Substitutions in a nanobody against a flavin reductase-like protein

The target was a flavin reductase-like domain-containing protein from candidate-phyla bacteria, possibly a single domain of it: MKKTSDIGKYYYCFPQTVAMIGVQKNIMPAAWHTPISADPALYGVLISPKRYTYELLMKENGFTVCFLDVNYAPLCAQTGSTSGRIVDKMKTFNITYTRAEKVNGPILENSYAAYECEKFDVQEYGDHFLFVGKIVLLHFQEGIVDNDRLTDEKKIAPMLYFGKDRYITTDPHRLKIYKRSFN

The starting nanobody was: DVQLVESGGGLVNPGGSLRLSCAASGRPVSSYIMGWFRQAPGKEREFVVAIFRRGHILDAVSLEGRFTISRDNAKNTVYLQINSLRPEDTAVYYCASTDPKNGNGVRLNGGFDYWGQGTLVTVSS

Here is the predicted structure of the unmutated complex.
Amino acid sequence: MKKTSDIGKYYYCFPQTVAMIGVQKNIMPAAWHTPISADPALYGVLISPKRYTYELLMKENGFTVCFLDVNYAPLCAQTGSTSGRIVDKMKTFNITYTRAEKVNGPILENSYAAYECEKFDVQEYGDHFLFVGKIVLLHFQEGIVDNDRLTDEKKIAPMLYFGKDRYITTDPHRLKIYKRSFN
Amino acid sequence: DVQLVESGGGLVNPGGSLRLSCAASGRPVSSYIMGWFRQAPGKEREFVVAIFRRGHILDAVSLEGRFTISRDNAKNTVYLQINSLRPEDTAVYYCASTDPKNGNGVRLNGGFDYWGQGTLVTVSS
């Protein structure tokens, strides 16, 4: 195993799920997001203050997090390379969406799952802000995500970012199940 | 250690303006995330506005931009400018600070490290 003190691009070393972060009529792809807590249900997203989404997040009560199939990778590239300050992304890229119920943001029509998040905490970390939201509403596609919130691996190819504009997905033929014993 | 003392509260007419002050002693206000909260009678404390060390501002959207935070490092003082006052703005207003070096952010439910005693703003109905 090699080692280096040159830490640049450390975030290319592992695949990350891509989510679409929505506020008002704007969306932005993000690889830097995570569950924070199960109870209360908290979700974190990391946004640079250079992004239009940051400006909206600092002023709105909440945001949406939408998860799309890897076939929507072109949409990630298009929306990530343009600013909603200048461009109406929804109109320009023919994005179909509904308005979220609990927060001011979009729910993308082709999402297999989405969260509506009310802001809970905001923290500055280096060149990004961590926006923590309390999940107040779940959206999931019937027939793809079940009532236990389990995603059917045969019906969706999750979008994973591998850096340098590379997107990858899963292979359901390689699914492995190891039942844990809790005695 | 920082001590925070609010002033500038009082009785105002609807539509009026008021500026609250938060004088700090002990440590510079520029070392903290500074914020304002308020608590109306019989209600829980609510977030109003905060300013991060590098000047980024987080507003409560329900207040429609009527509340502006500013800071004067030379006087070691933080201000809250309240415009277009409404009867529902009647509350005790608290200045608060939190040190981001302790891993603390702006907790919208009021998890700041240091608090003033509050200053009462009454908007006549």

Residues are numbered sequentially along each chain, without an antibody scheme. The target site combined a helix carrying Y54 and M58, a strand running from K119 to E124, and nearby P49, G126 and F129. The nanobody's CDR2 loop lay against the helix and reached target E124, CDR3 followed the strand, and framework residue V61 rested on target K59 to N61. Nothing was measured in a laboratory: structures and binding effects alike were computed. Each round started from the best design so far, called the parent.

Round 1 combined F52L and G103P, and predicted binding was greatly reduced. Binder F52 had packed against target M58, V122, E124 and F129, while binder G103 only grazed the target. The variant could not be placed reliably, leaving its contacts unknown. Leucine may have underfilled the ring's space, or proline may have distorted CDR3.

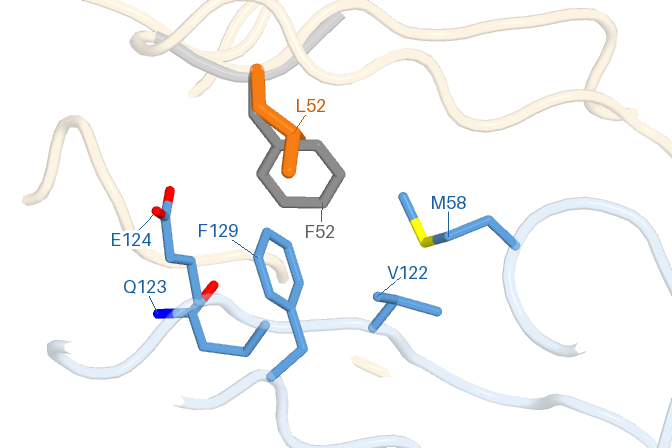
F52L overlaid on the parent's pose near target M58, V122, E124 and F129, with the old side chain gray, the new one orange and target residues blue. Here and below, any dashes link polar atoms that lie close in one sampled model; a bond that most other predictions lack is treated as absent in the text.

In round 2, H56W was predicted to weaken binding. The histidine had sat against target P49, Y54 and F129 and hydrogen-bonded to that tyrosine. No dependable pose emerged with tryptophan, whose larger ring may not have fitted there.

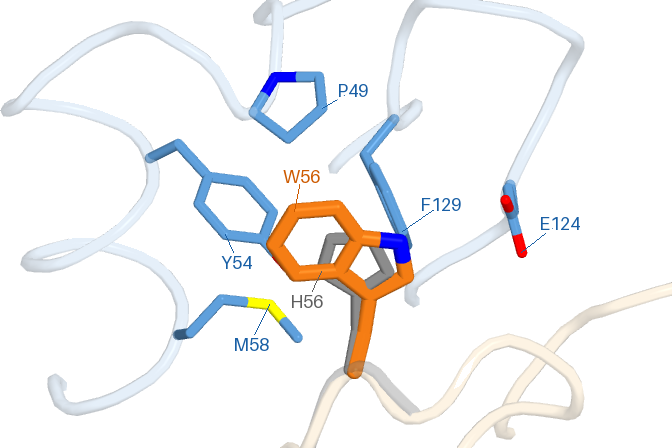
H56W beside target P49, Y54 and F129.

Round 3 tried H56N, which also reduced predicted binding and left the pose uncertain. Asparagine can form hydrogen bonds but has no ring to lay against target Y54 and F129, so polarity alone was probably insufficient.

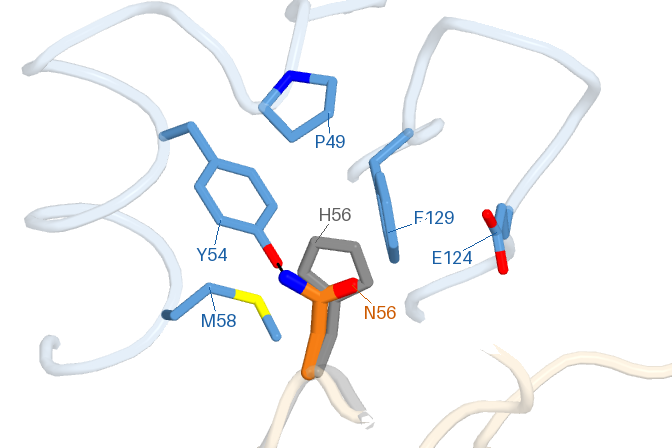
H56N beside target P49, Y54 and F129.

Round 4 paired V106L with R107K and was predicted to weaken binding sharply. Binder V106 had shared a backbone hydrogen bond with target V122, and binder R107 had held target D121 through packing, a backbone hydrogen bond and a salt bridge. The new contacts were unresolved. Lysine keeps the charge but lacks arginine's flat, multiply bonding tip, and leucine favors an extended backbone less than valine, so either could have contributed.

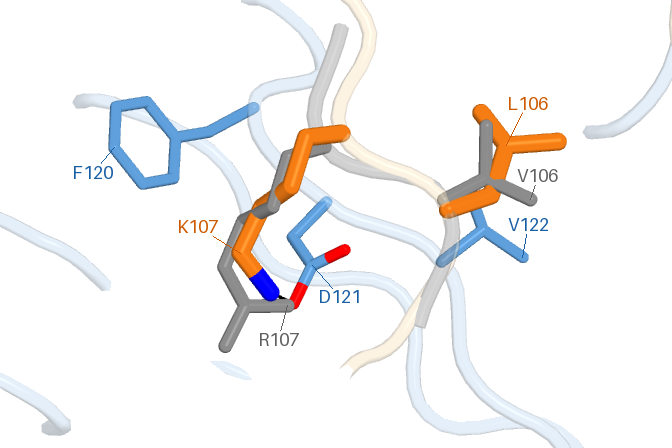
V106L and R107K with target F120, D121 and V122.

With D59S and T98K in round 5, predicted binding improved. Binder D59 had only brushed target M58, whereas the serine formed a hydrogen bond with it, backbone to backbone. Binder position 98 had no stable target contact before or after, and binder F52 lost its packing on target V122. A small, neutral serine may have let the backbone approach the helix, although the gain could not be assigned to either substitution. Both were carried forward.

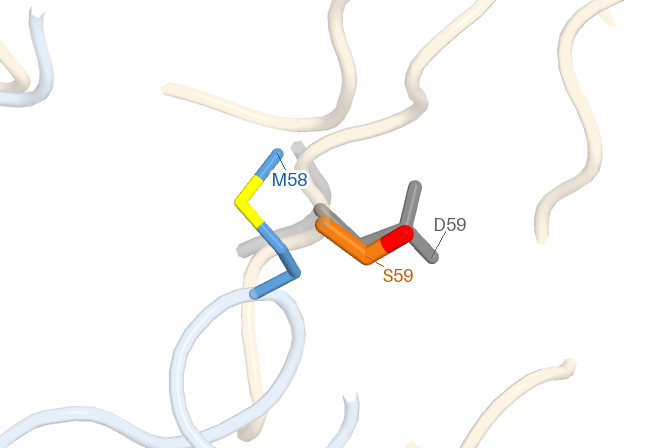
D59S next to target M58.

Round 6 introduced G103N and N104K, and predicted binding fell steeply. In the parent, N104 hydrogen-bonded through its backbone to target Q123 and E124, and through its side chain to the latter. The variant had no trustworthy pose. Lysine might seem a natural partner for glutamate, but its length, or the loss of the flexible glycine, may have disturbed this close fit.

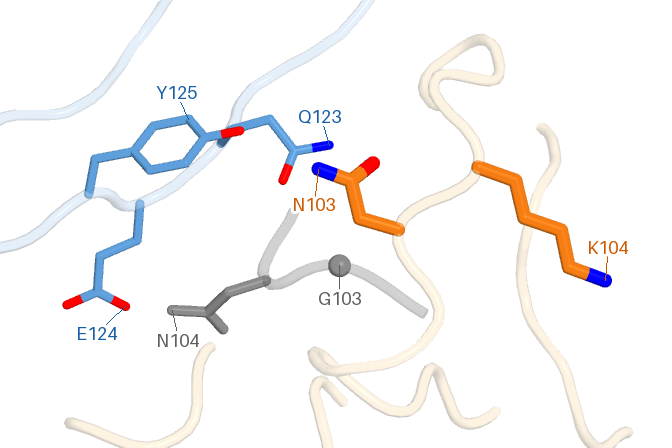
G103N and N104K overlaid on the parent's pose, with target Q123, E124 and Y125.

I57W and L58I, in round 7, were predicted to weaken binding greatly. Binder I57 had scarcely met the target, but binder L58 had packed on target M58 and V122, between helix and strand. With no reliable placement to inspect, both isoleucine's different branching and tryptophan's bulk remained possible causes.

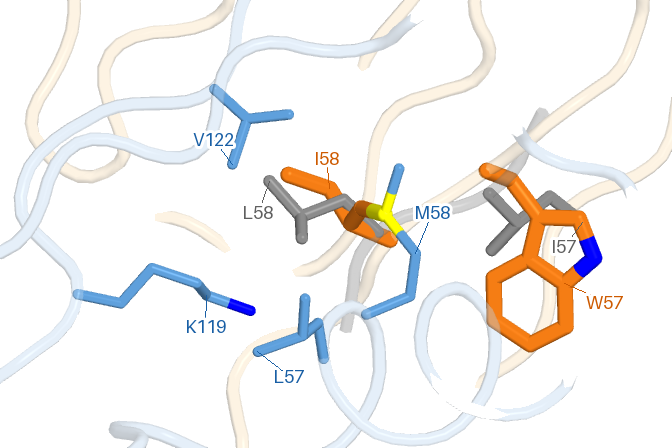
I57W and L58I near target L57, M58, K119 and V122.

Round 8 made R54M and H56Y, with a large reduction in predicted binding. Binder R54 had formed a salt bridge with target E124 and a hydrogen bond to the backbone of target G126. The new pose was uncertain, but methionine's side chain could replace neither interaction, and tyrosine may have crowded the histidine's place beside target Y54.

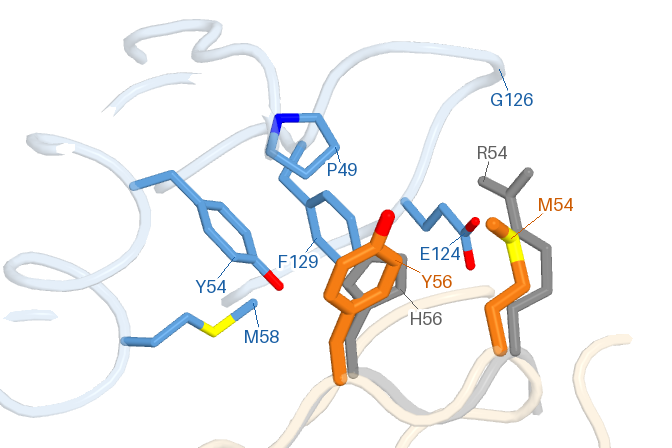
R54M and H56Y with target Y54, E124, G126 and F129.

In round 9, R54Q and L58V left predicted binding much reduced, and the nanobody could not be positioned with confidence. Glutamine lacks the charge that paired with target E124, while valine has less reach toward target M58 and V122. Either loss might have mattered.

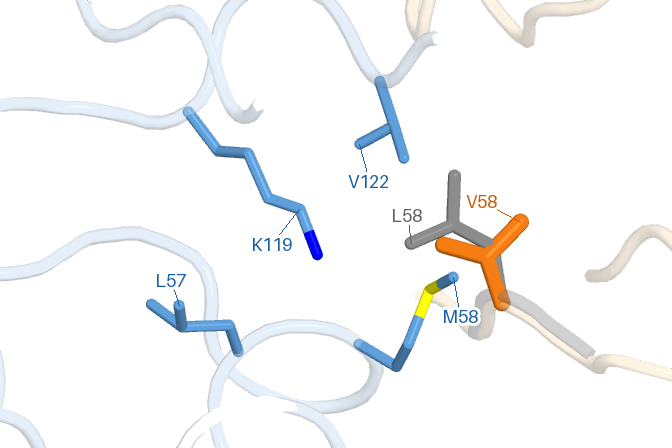
L58V near target L57, M58, K119 and V122.

Round 10 tested H56Y alone, which was predicted to weaken binding severely and gave no dependable pose. This substitution could therefore have accounted for round 8, leaving the cost of R54M unknown. Since tryptophan, asparagine and tyrosine all fell short, the patch around target Y54 seemed to favor histidine's combination of a compact ring and a well-placed hydrogen bond.

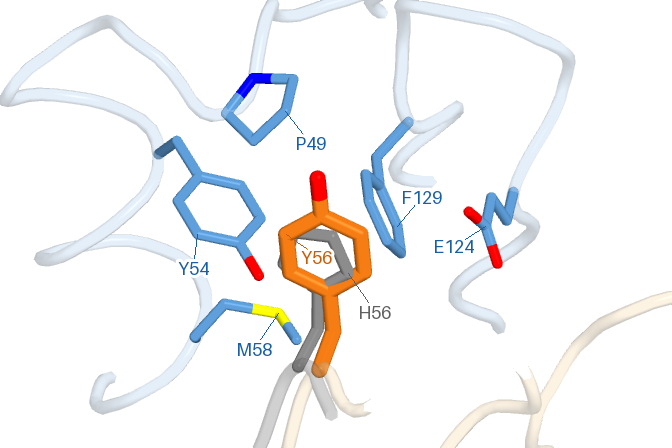
H56Y beside target P49, Y54 and F129.

Round 11 made L108M, which was predicted to strengthen binding. Leucine had packed on target K119 and shared a backbone hydrogen bond with target F120. Methionine kept both and also packed on that phenylalanine, while binder R107 gained packing on target D121. The longer, more flexible side chain probably settled better along the strand. This variant became the parent.

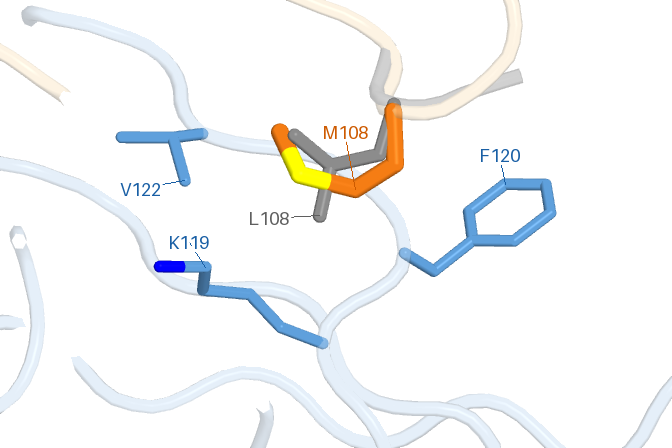
L108M with target K119, F120 and V122.

S59A and R107I followed in round 12, and predicted binding dropped sharply. The new contacts could not be established. Binder S59 had bonded to target M58 through its backbone, which alanine could in principle also do, whereas isoleucine could not keep the salt bridge to target D121. That made R107I the likelier cause, though it was not tested alone.

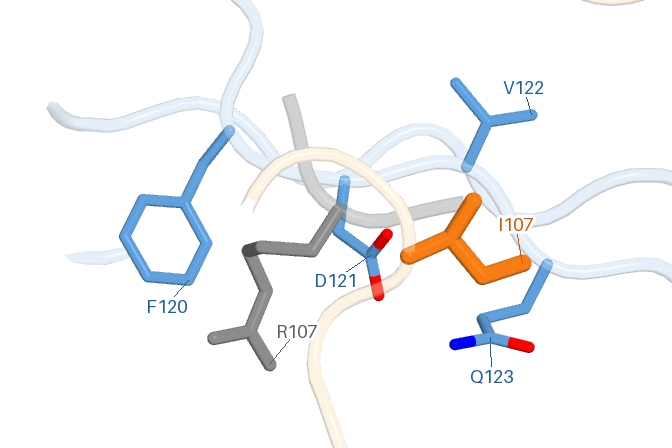
R107I along target F120 to Q123.

Round 13 combined R54N and G105A, greatly reducing predicted binding and leaving the pose unresolved. Short, neutral asparagine could not reproduce the salt bridge to target E124. Binder G105 had made a backbone hydrogen bond to target Q123, and even an added methyl group may have obstructed that approach.

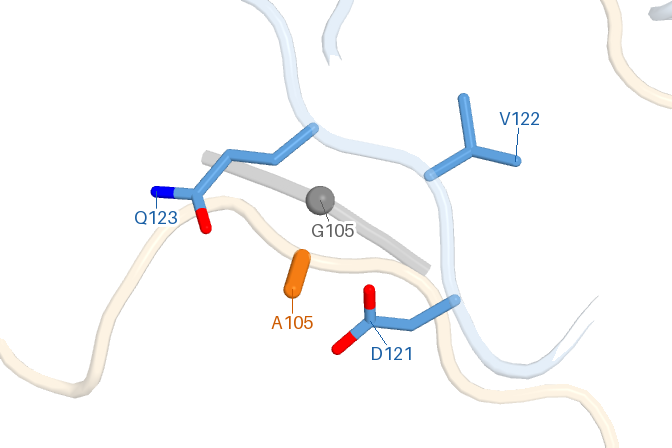
G105A beside target D121, V122 and Q123.

In round 14, I57L and R107L were predicted to weaken binding heavily. Binder I57 had only skimmed target M58, while binder R107 had packed on target F120 and D121 and paired with the latter's charge. No reliable pose resulted, plausibly because leucine offered the aspartate no polar partner.

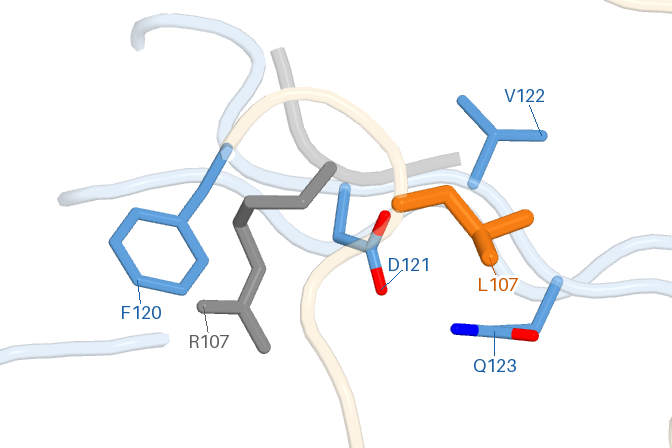
R107L along target F120 to Q123.

Round 15 paired F52W with I57L, and predicted binding was essentially unchanged. Tryptophan kept the packing on target M58, E124 and F129 and added target V122, while binder position 57 still only grazed the helix. The extra contact brought no net gain, so the parent was retained. Tolerance of I57L here pointed toward R107L as the problem in round 14.

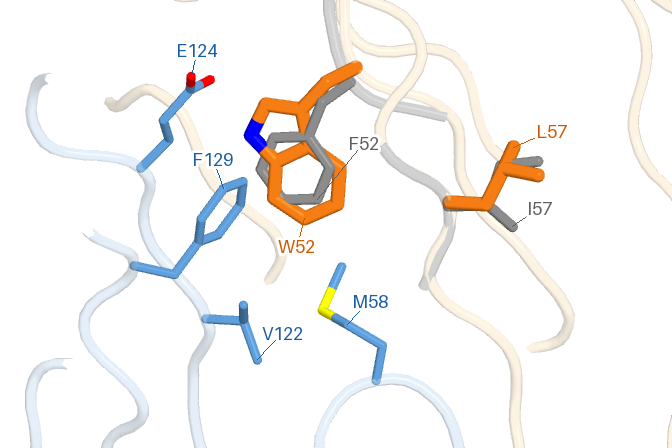
F52W and I57L with target M58, V122, E124 and F129.

N109S and F112L, in round 16, improved predicted binding and were both kept. Neither binder position made steady contact with the target before or after, so the contacts did not explain the gain. An effect on the shape of CDR3 was one possibility.

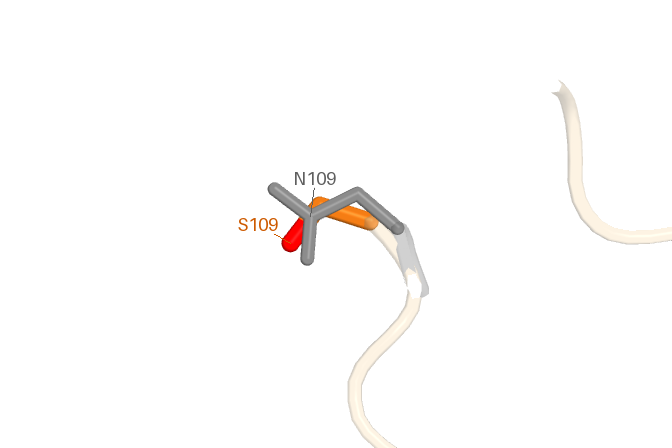
N109S, with no target residue close enough to draw.

Round 17 introduced N104L and R107Y, and predicted binding was far weaker. The variant could not be placed reliably. Leucine lacks the amide that had bonded to target E124, and tyrosine lacks the charge that had paired with target D121, so both acids probably lost a partner.

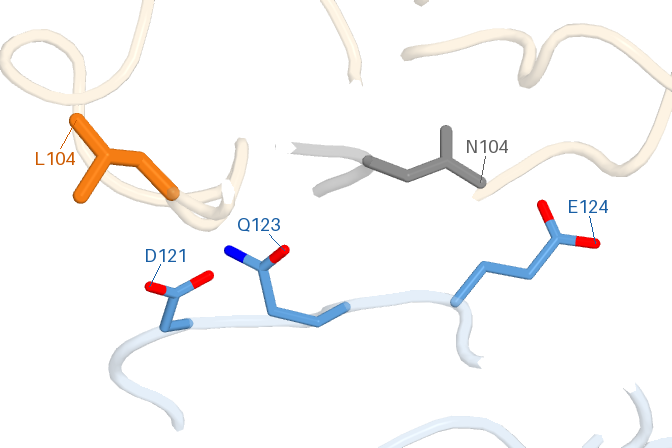
N104L overlaid on the parent's pose, with target D121, Q123 and E124.

The best design came from round 16 and carried D59S, T98K, L108M, N109S and F112L. Its predicted binding was greatly improved over the start, with moderate confidence in the modelled interface.

Its sequence was: DVQLVESGGGLVNPGGSLRLSCAASGRPVSSYIMGWFRQAPGKEREFVVAIFRRGHILSAVSLEGRFTISRDNAKNTVYLQINSLRPEDTAVYYCASKDPKNGNGVRMSGGLDYWGQGTLVTVSS

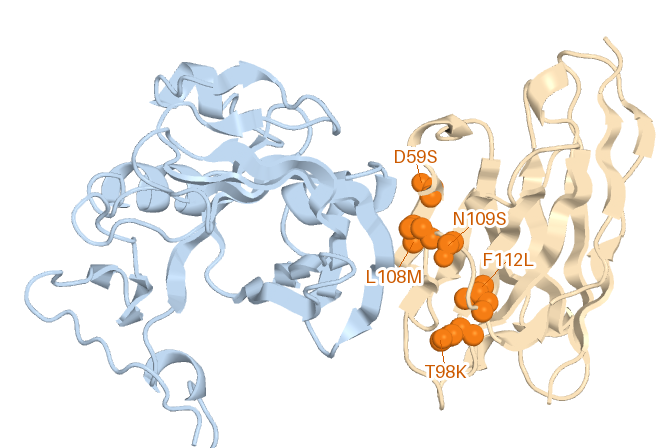
The final complex, with the target pale blue, the binder pale orange and side chains that differ from the start as orange spheres.

Overall, the predictions favored a binder that held both strand and helix. Along the strand, binder residues 104 to 108 supplied backbone hydrogen bonds and side-chain contacts. The preferred pattern was asparagine at 104 for target E124, glycine and valine at 105 and 106, arginine at 107 for target D121, and methionine at 108 against target K119 and F120. In CDR2, it was an aromatic ring at 52, arginine at 54 for target E124, histidine at 56 for target Y54, leucine at 58 across target M58 and V122, and serine at 59 beside the helix, with framework V61 extending the contact.

Only the preferences at binder positions 56 and 108 rested on single substitutions; the others were inferred from pairs. Within that limit, the predictions argued against replacing the binder's H56 or either interface arginine, adding bulk to its glycines at 103 and 105, or assuming that similar aliphatic side chains were interchangeable at 58 and 106.